The target is an FCP1 homology domain-containing protein from the Parcubacteria group.

Target sequence: MRGRKFVLFDFDGVIADSYEVGFATARKLCVRITDEEYQRVFEGNAYEEHHIFMARPHGPECHHDLDWFSIFTPAFEERAKLFPGMREVVEKLSHEYVLVIVSSTITSPIQGFLEKYRIGRYFSEVMGADVHTGKREKIQMIFEKYKTSAAECIFITDTLGDMREAKAAGVGAIGVSWGFHPRETLQKGEPLRVVESPKEIVPAVDSYFAQLGSERNIAMT

Starting minibinder sequence: MSEEEEFELFMKGLALMLEALAAGDDDDDDSKKRRRKYDAQYFLRLYEEGDYKRAYHFAKYFAKKN

The predicted pose of the binder on its target:
Amino acid sequence: MRGRKFVLFDFDGVIADSYEVGFATARKLCVRITDEEYQRVFEGNAYEEHHIFMARPHGPECHHDLDWFSIFTPAFEERAKLFPGMREVVEKLSHEYVLVIVSSTITSPIQGFLEKYRIGRYFSEVMGADVHTGKREKIQMIFEKYKTSAAECIFITDTLGDMREAKAAGVGAIGVSWGFHPRETLQKGEPLRVVESPKEIVPAVDSYFAQLGSERNIAMT
Amino acid sequence: MSEEEEFELFMKGLALMLEALAAGDDDDDDSKKRRRKYDAQYFLRLYEEGDYKRAYHFAKYFAKKN
Repeated sequence: MRGRKFVLFDFDGVIADSYEVGFATARKLCVRITDEEYQRVFEGNAYEEHHIFMARPHGPECHHDLDWFSIFTPAFEERAKLFPGMREVVEKLSHEYVLVIVSSTITSPIQGFLEKYRIGRYFSEVMGADVHTGKREKIQMIFEKYKTSAAECIFITDTLGDMREAKAAGVGAIGVSWGFHPRETLQKGEPLRVVESPKEIVPAVDSYFAQLGSERNIAMT
Repeated sequence: MSEEEEFELFMKGLALMLEALAAGDDDDDDSKKRRRKYDAQYFLRLYEEGDYKRAYHFAKYFAKKN
């Protein structure tokens, strides 16, 4: 029980290659949305920013009353693919760590994706937006449920907004450069590091927890 | 749209959700049953947020899917 370590995963842009599906959904709801405007949604709480942004009227052809996931989910199920290398990453990490998905996507399409790619067994929990709209709050729920703390967790994400939410929960973050935000944007969140390919995740996670263990032993001596 | 009209839309959506859930096949696999439960949870979150128009549109999607 004590000493378990947790790897918290964002889903979209880390595990699932879903940016273009999300942007296409945004354009169906609001035809005038620019790529730059959509990118800025991920600088904060993505669930709330999507709803706030989509509620803004741009013109008569915007459909701000339609639900995002009623449009997103079918397109996601058809088009989104697993990032190459991520199956091996989550399989390997699951042998030593408790893996949890913490996502601004609702749980249902996430579960379908995990089944399609047969990686669901590696995750102890999937916490979509239907669990809570804020990632900081979902991280705090993990602390309570598993009797753990920020020091026993690391967050893997592709967005500045997620890094800010992880920081607000006291959890260190690794940025991945292949997702929604580029390295330059990710650096603004002061990540533990930014990795360029999935194979770098396992060593980065192992190194972080090994270093943390050494620091505790020094402090106790 | 008035709050009354929005609530009427939510009530229509709730009826759609309940009918689709009641029609669910007990022989469906566990994954499909779990997904329906998560979809119902999301619908209720939209209600808690006061987003009755979006709740209704999600319920229509859910009923069509199921």

All structures and binding effects described here were predicted by computer, not measured.

## Mutant 1: Y38F

The binder's Y38, on helix 2, lay against target residues T107, S108 and Q111. Changing it to phenylalanine made the modelled interaction much weaker, and the binder could no longer be placed reliably. The contacts did not explain this, since the deleted hydroxyl had shown no hydrogen bond to the target.

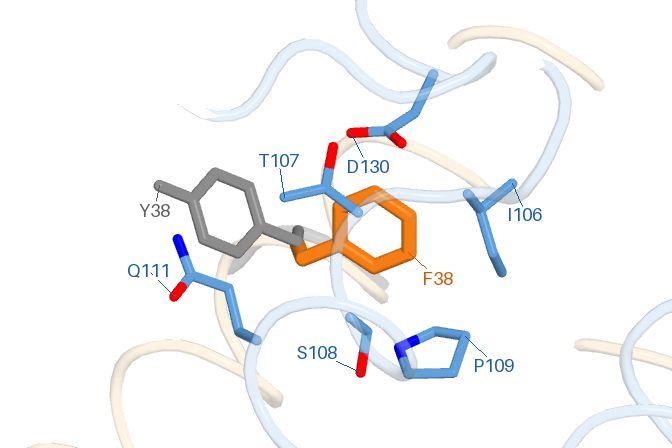
Y38F overlaid on the starting pose near target T107, S108 and Q111, with the old side chain gray, the new one orange and target residues blue. Dashes in these pictures mark polar contacts in a single prediction; only those that persist from model to model count as bonds in the text.

## Mutant 2: E3K, S31R, R45V, R54K

In the starting binder, E3 had no steady partner, S31 hydrogen-bonded to target E115, R45 bonded to the target backbone at A129, D130 and V131, and R54 touched target L66 and D67. With all four changed, predicted affinity was about the same.

R31 formed a salt bridge with target E115, V45 touched D130, and K54 kept only D67. Gains and losses may have cancelled.

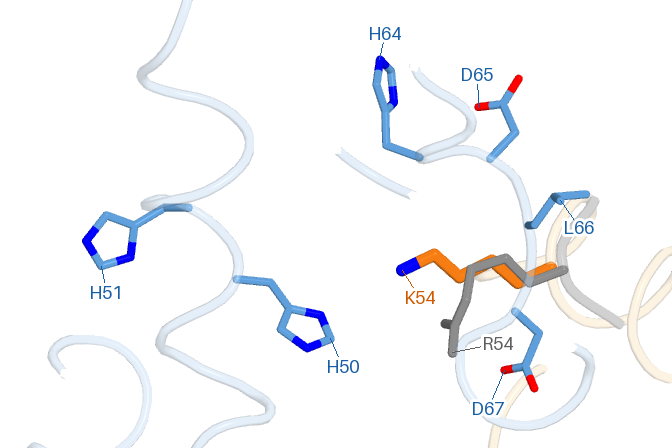
R54K beside target L66 and D67.

## Mutant 3: R45V

Made alone, R45V removed the helix 2 arginine that bonded to the backbone of the target's A129–V131 loop. This mutant came out ahead in the prediction and became the incumbent.

V45 rested on target D130, while binder Y42 gained target A129 and D130, and binder E49 gained T133. Some contacts disappeared, including the hydrogen bond from binder D39 to target S108. A compact side chain probably let the helix settle closer to the loop.

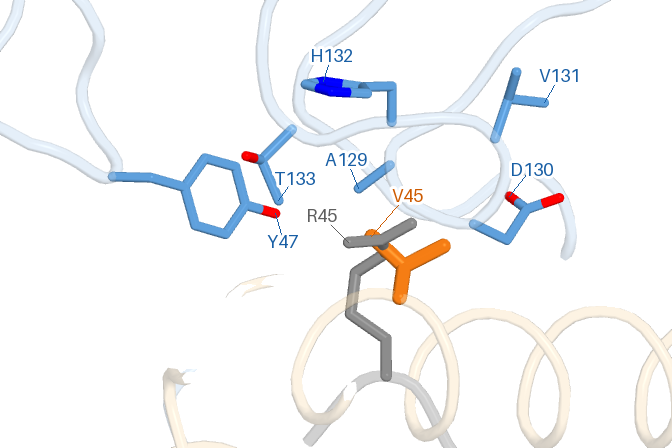
R45V beside target A129, D130 and V131.

## Mutant 4: R35N, Y38F, H57M, Y61S

On the incumbent's helix 2, R35 touched target S108 and G112, and Y38 touched T107 and S108. On helix 3, H57 bonded to the backbone of target D65, and Y61 leaned on S70. Together, the four changes were predicted to strengthen binding, and all were carried forward with R45V.

N35 met target S108, F38 added D130, M57 lay against D65 and D67, and S61 touched D67. Binder D39 regained its bond to target S108, Q41 reached D130, and E49 bonded to H132. Smaller side chains may have improved the fit, though no single change can be credited. Y38F, so costly before, was evidently tolerated in this setting.

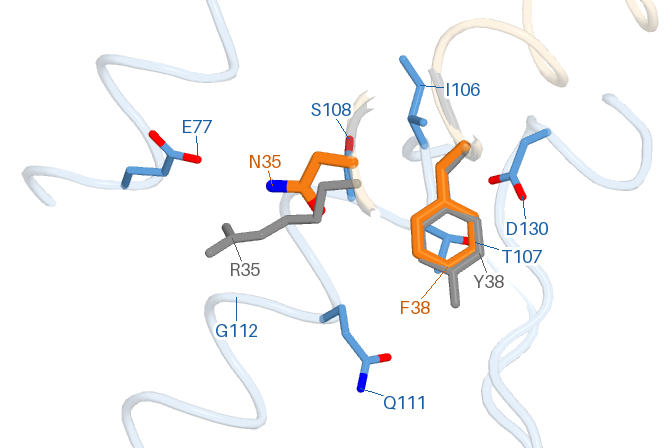
Y38F and R35N near target T107, S108 and D130.

## Mutant 5: S31R

Binder S31 now had no steady target contact. Replacing it with arginine left predicted affinity essentially unchanged, and the incumbent stayed. R31 did form a salt bridge with target E115, but such pairs often gain little when water competes for both charges, as it may have here.

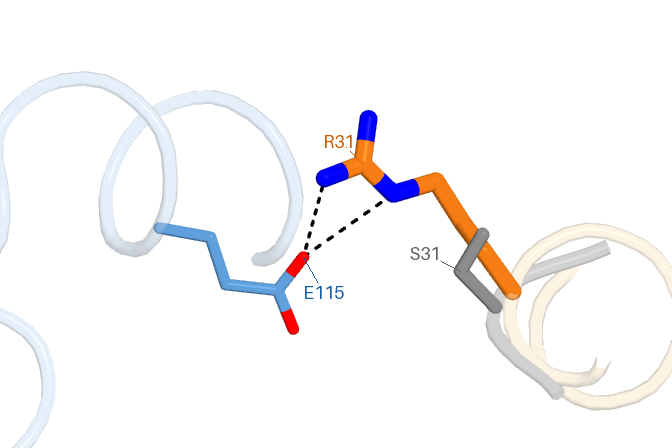
S31R with target E115.

## Mutant 6: Q41Y, R54E, F58L, S61E

Before these changes, binder Q41 touched target D130, R54 bonded to the backbone of Y47, F58 lay against D67 and I106, and S61 touched D67. The mutant fell far behind in the prediction, with no dependable binding position. New glutamates near the target's acidic D65 and D67 could have been repelled, but the aromatic changes were also suspects.

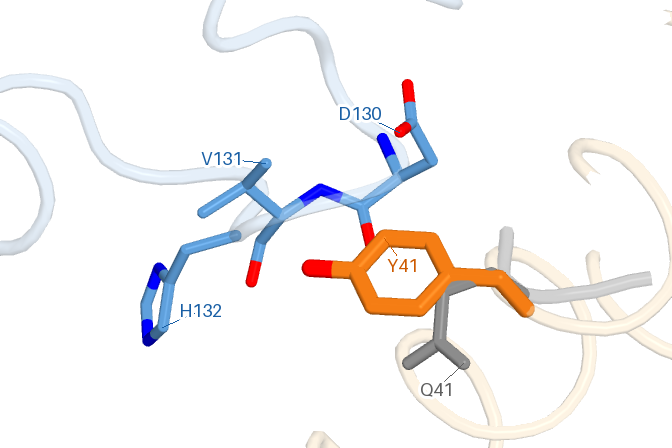
Q41Y overlaid on the incumbent's pose near target D130, V131 and H132.

## Mutant 7: F38Y, Y42F, R54L, F58M

Binder Y42 sat among target Y47, F69, I106, A129 and D130. Around it, F38 touched target T107, S108 and D130, R54 held Y47, and F58 met D67 and I106. Predicted affinity was far lower after the four changes, and no convincing complex emerged. Losing the Y42 hydroxyl, the R54 hydrogen bond or the F58 ring might each have contributed.

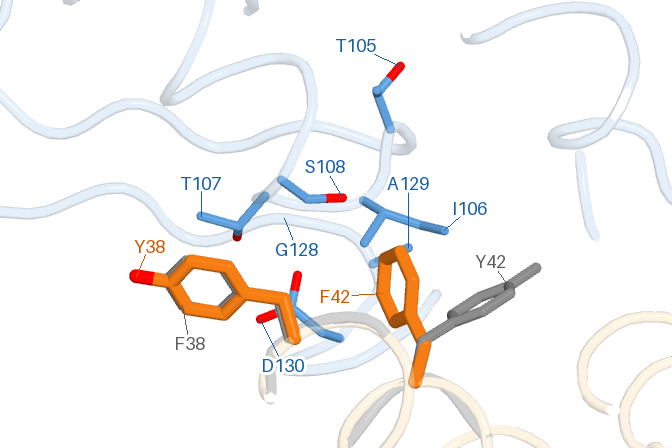
Y42F and F38Y overlaid on the incumbent's pose near target I106, S108 and D130.

## Mutant 8: D39V

Binder D39 hydrogen-bonded to target S108. Valine in its place was predicted to weaken binding greatly, leaving the binder's position uncertain. A carboxylate can accept a hydrogen bond from serine, whereas valine's branched hydrocarbon cannot, which probably made it a poor partner for this polar spot.

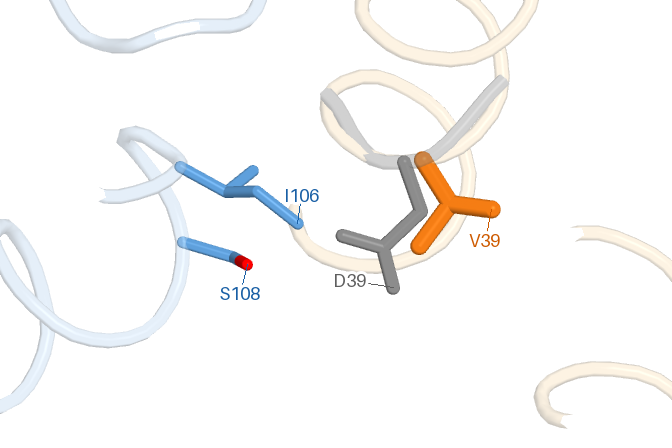
D39V overlaid on the incumbent's pose near target I106 and S108.

## Mutant 9: E3K

E3K reversed a charge on the binder's helix 1, where E3 had no lasting contact with the target. The mutant came out about level in the prediction and was not kept. K3 found no steady partner either, suggesting that this position was too remote to matter.

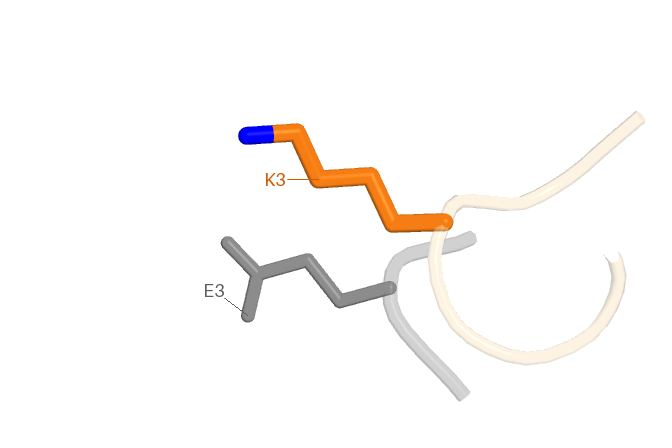
E3K, with no target residue close enough to draw.

## Mutant 10: R34K, F38S, Y42M, E49Y

Binder R34 formed a salt bridge with target E115, the F38 and Y42 rings covered the target around I106–S108 and D130, and E49 hydrogen-bonded to target H132 and T133. Changing all four made the modelled interaction far weaker, and the binder had no reliable placement. Removing both rings along with the glutamate's bonds likely stripped away too much of the interface.

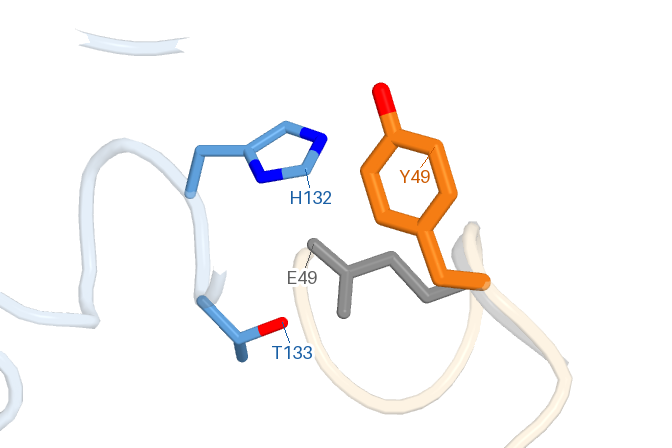
E49Y overlaid on the incumbent's pose near target H132 and T133.

## Mutant 11: R34Y

Besides pairing with target E115, binder R34 rested against target Q111. With tyrosine there, predicted affinity was lower. Y34 only grazed Q111, and the loss of the salt bridge was a plausible cause, as a neutral ring cannot replace arginine's charge.

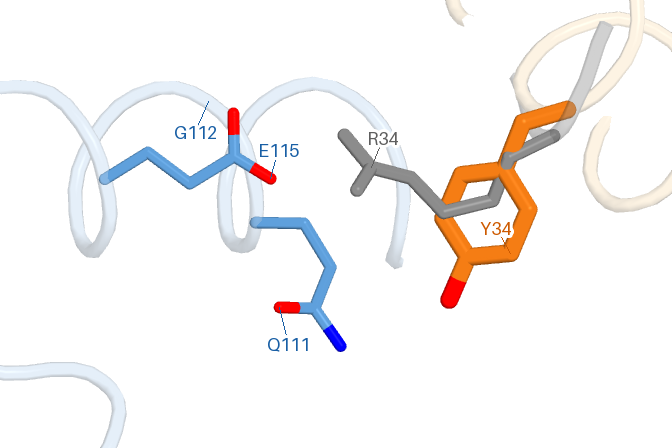
R34Y near target Q111 and E115.

## Mutant 12: N35D, Y42A, M57R, S61T

In the incumbent, N35 touched target S108, Y42 nestled among Y47, F69, I106, A129 and D130, M57 met D65 and D67, and S61 met D67. This set of changes came out far behind in the prediction.

The binder moved to another surface, with D35 on target R193, A42 on S207 and Q211, R57 paired with E96, and T61 on V202 and P203. Losing the large Y42 ring may have undermined the original site, although that change was not tested alone.

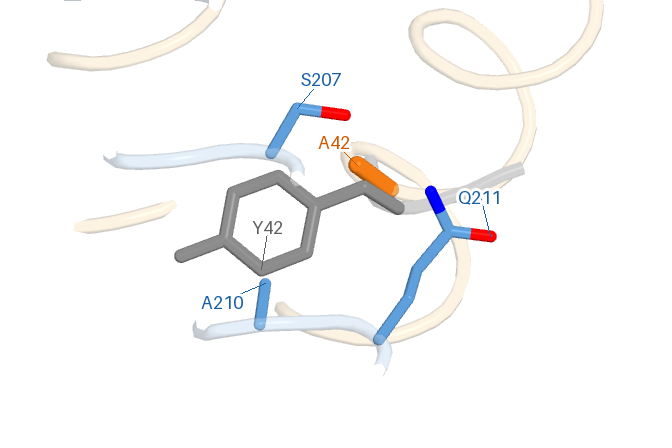
Y42A near target S207, A210 and Q211, with the incumbent overlaid on the mutant's pose.

## Mutant 13: Q41Y

Q41Y, previously part of mutant 6, replaced the binder glutamine that touched target D130. On its own it sharply lowered predicted affinity, and no trustworthy arrangement was found. The rigid ring was probably too bulky beside this loop, and it could have been enough to account for mutant 6.

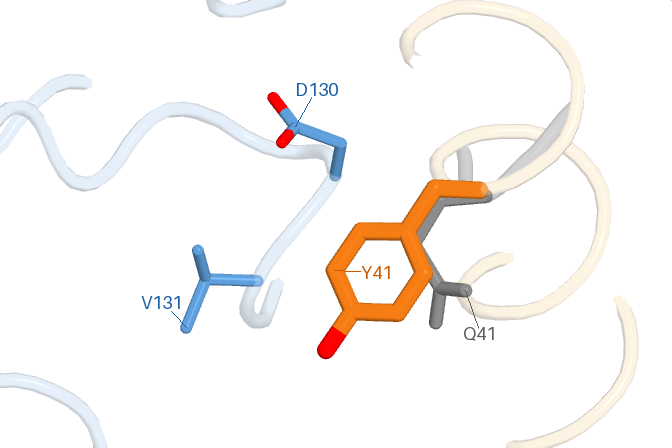
Q41Y overlaid on the incumbent's pose near target D130 and V131.

## Mutant 14: V45K

Binder V45 fitted against target D130, V131 and H132. The modelled interaction became much weaker when it was changed to lysine. The binder adopted a different pose, in which K45 had no steady partner. Lysine may have offered neither valine's compact fit nor the spread of backbone hydrogen bonds made by the original arginine.

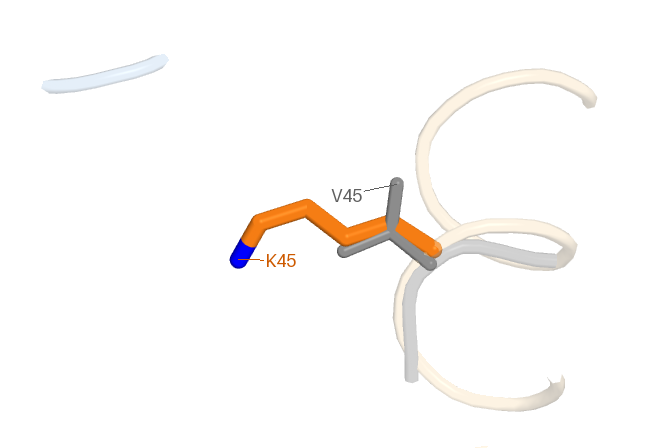
V45K, with the incumbent overlaid on the mutant's pose and no target residue close enough to draw.

## Mutant 15: D39T

D39T put a neutral, polar side chain in place of the binder aspartate bonded to target S108. It was predicted to weaken binding substantially.

T39 made no steady contact, binder N35 formed a hydrogen bond to S108 instead, and binder M57 lost target D67. Threonine and valine both lack aspartate's charge and branch close to the backbone, which helices tend to disfavor. Either feature may have mattered beyond the hydrogen bond, since mutant 3 had advanced without that bond.

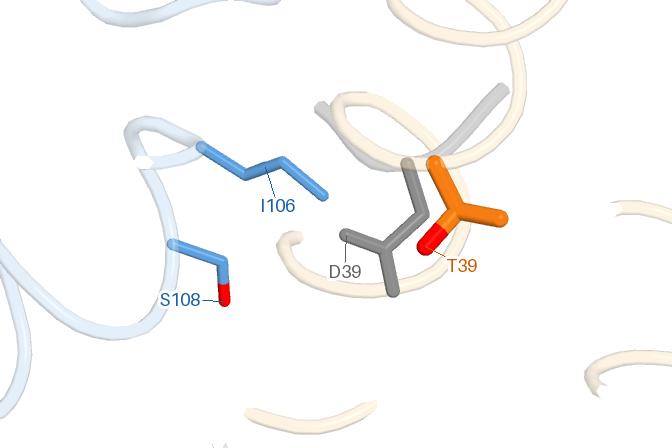
D39T near target I106 and S108.

## What this target wants from a binder

The best design was mutant 4, carrying R35N, Y38F, R45V, H57M and Y61S. Its predicted affinity was far higher than the starting binder's, and its interface was modelled with confidence.

Final sequence: MSEEEEFELFMKGLALMLEALAAGDDDDDDSKKRNRKFDAQYFLVLYEEGDYKRAYMFAKSFAKKN

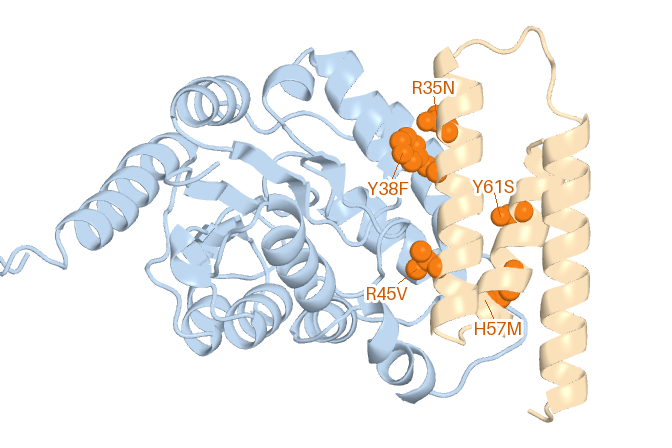
The final complex, with the target pale blue, the binder pale orange and side chains that differ from the start as orange spheres.

The predictions favored an interface carried mainly by binder helix 2. At its center were aromatic rings, with F38 against target T107, S108 and D130, and Y42 among Y47, F69 and I106. Beside them, a compact valine at 45 suited the target's D130–H132 loop, and it was the only change to raise predicted affinity alone.

Around that center, the favored design kept matched polar partners: binder R34 for target E115, D39 for S108, and E49 for H132 and T133. Helix 3 added R54 against target Y47, with M57, F58 and a small S61 around target D67. The preferences at 42, 49 and on helix 3 were less certain, because those positions changed only in groups.

The predictions argued against tyrosine at binder positions 34 or 41, lysine at 45, and valine or threonine at 39, while positive charge at 3 or 31 brought no clear gain. Whether phenylalanine was acceptable at 38 depended on the rest of the binder.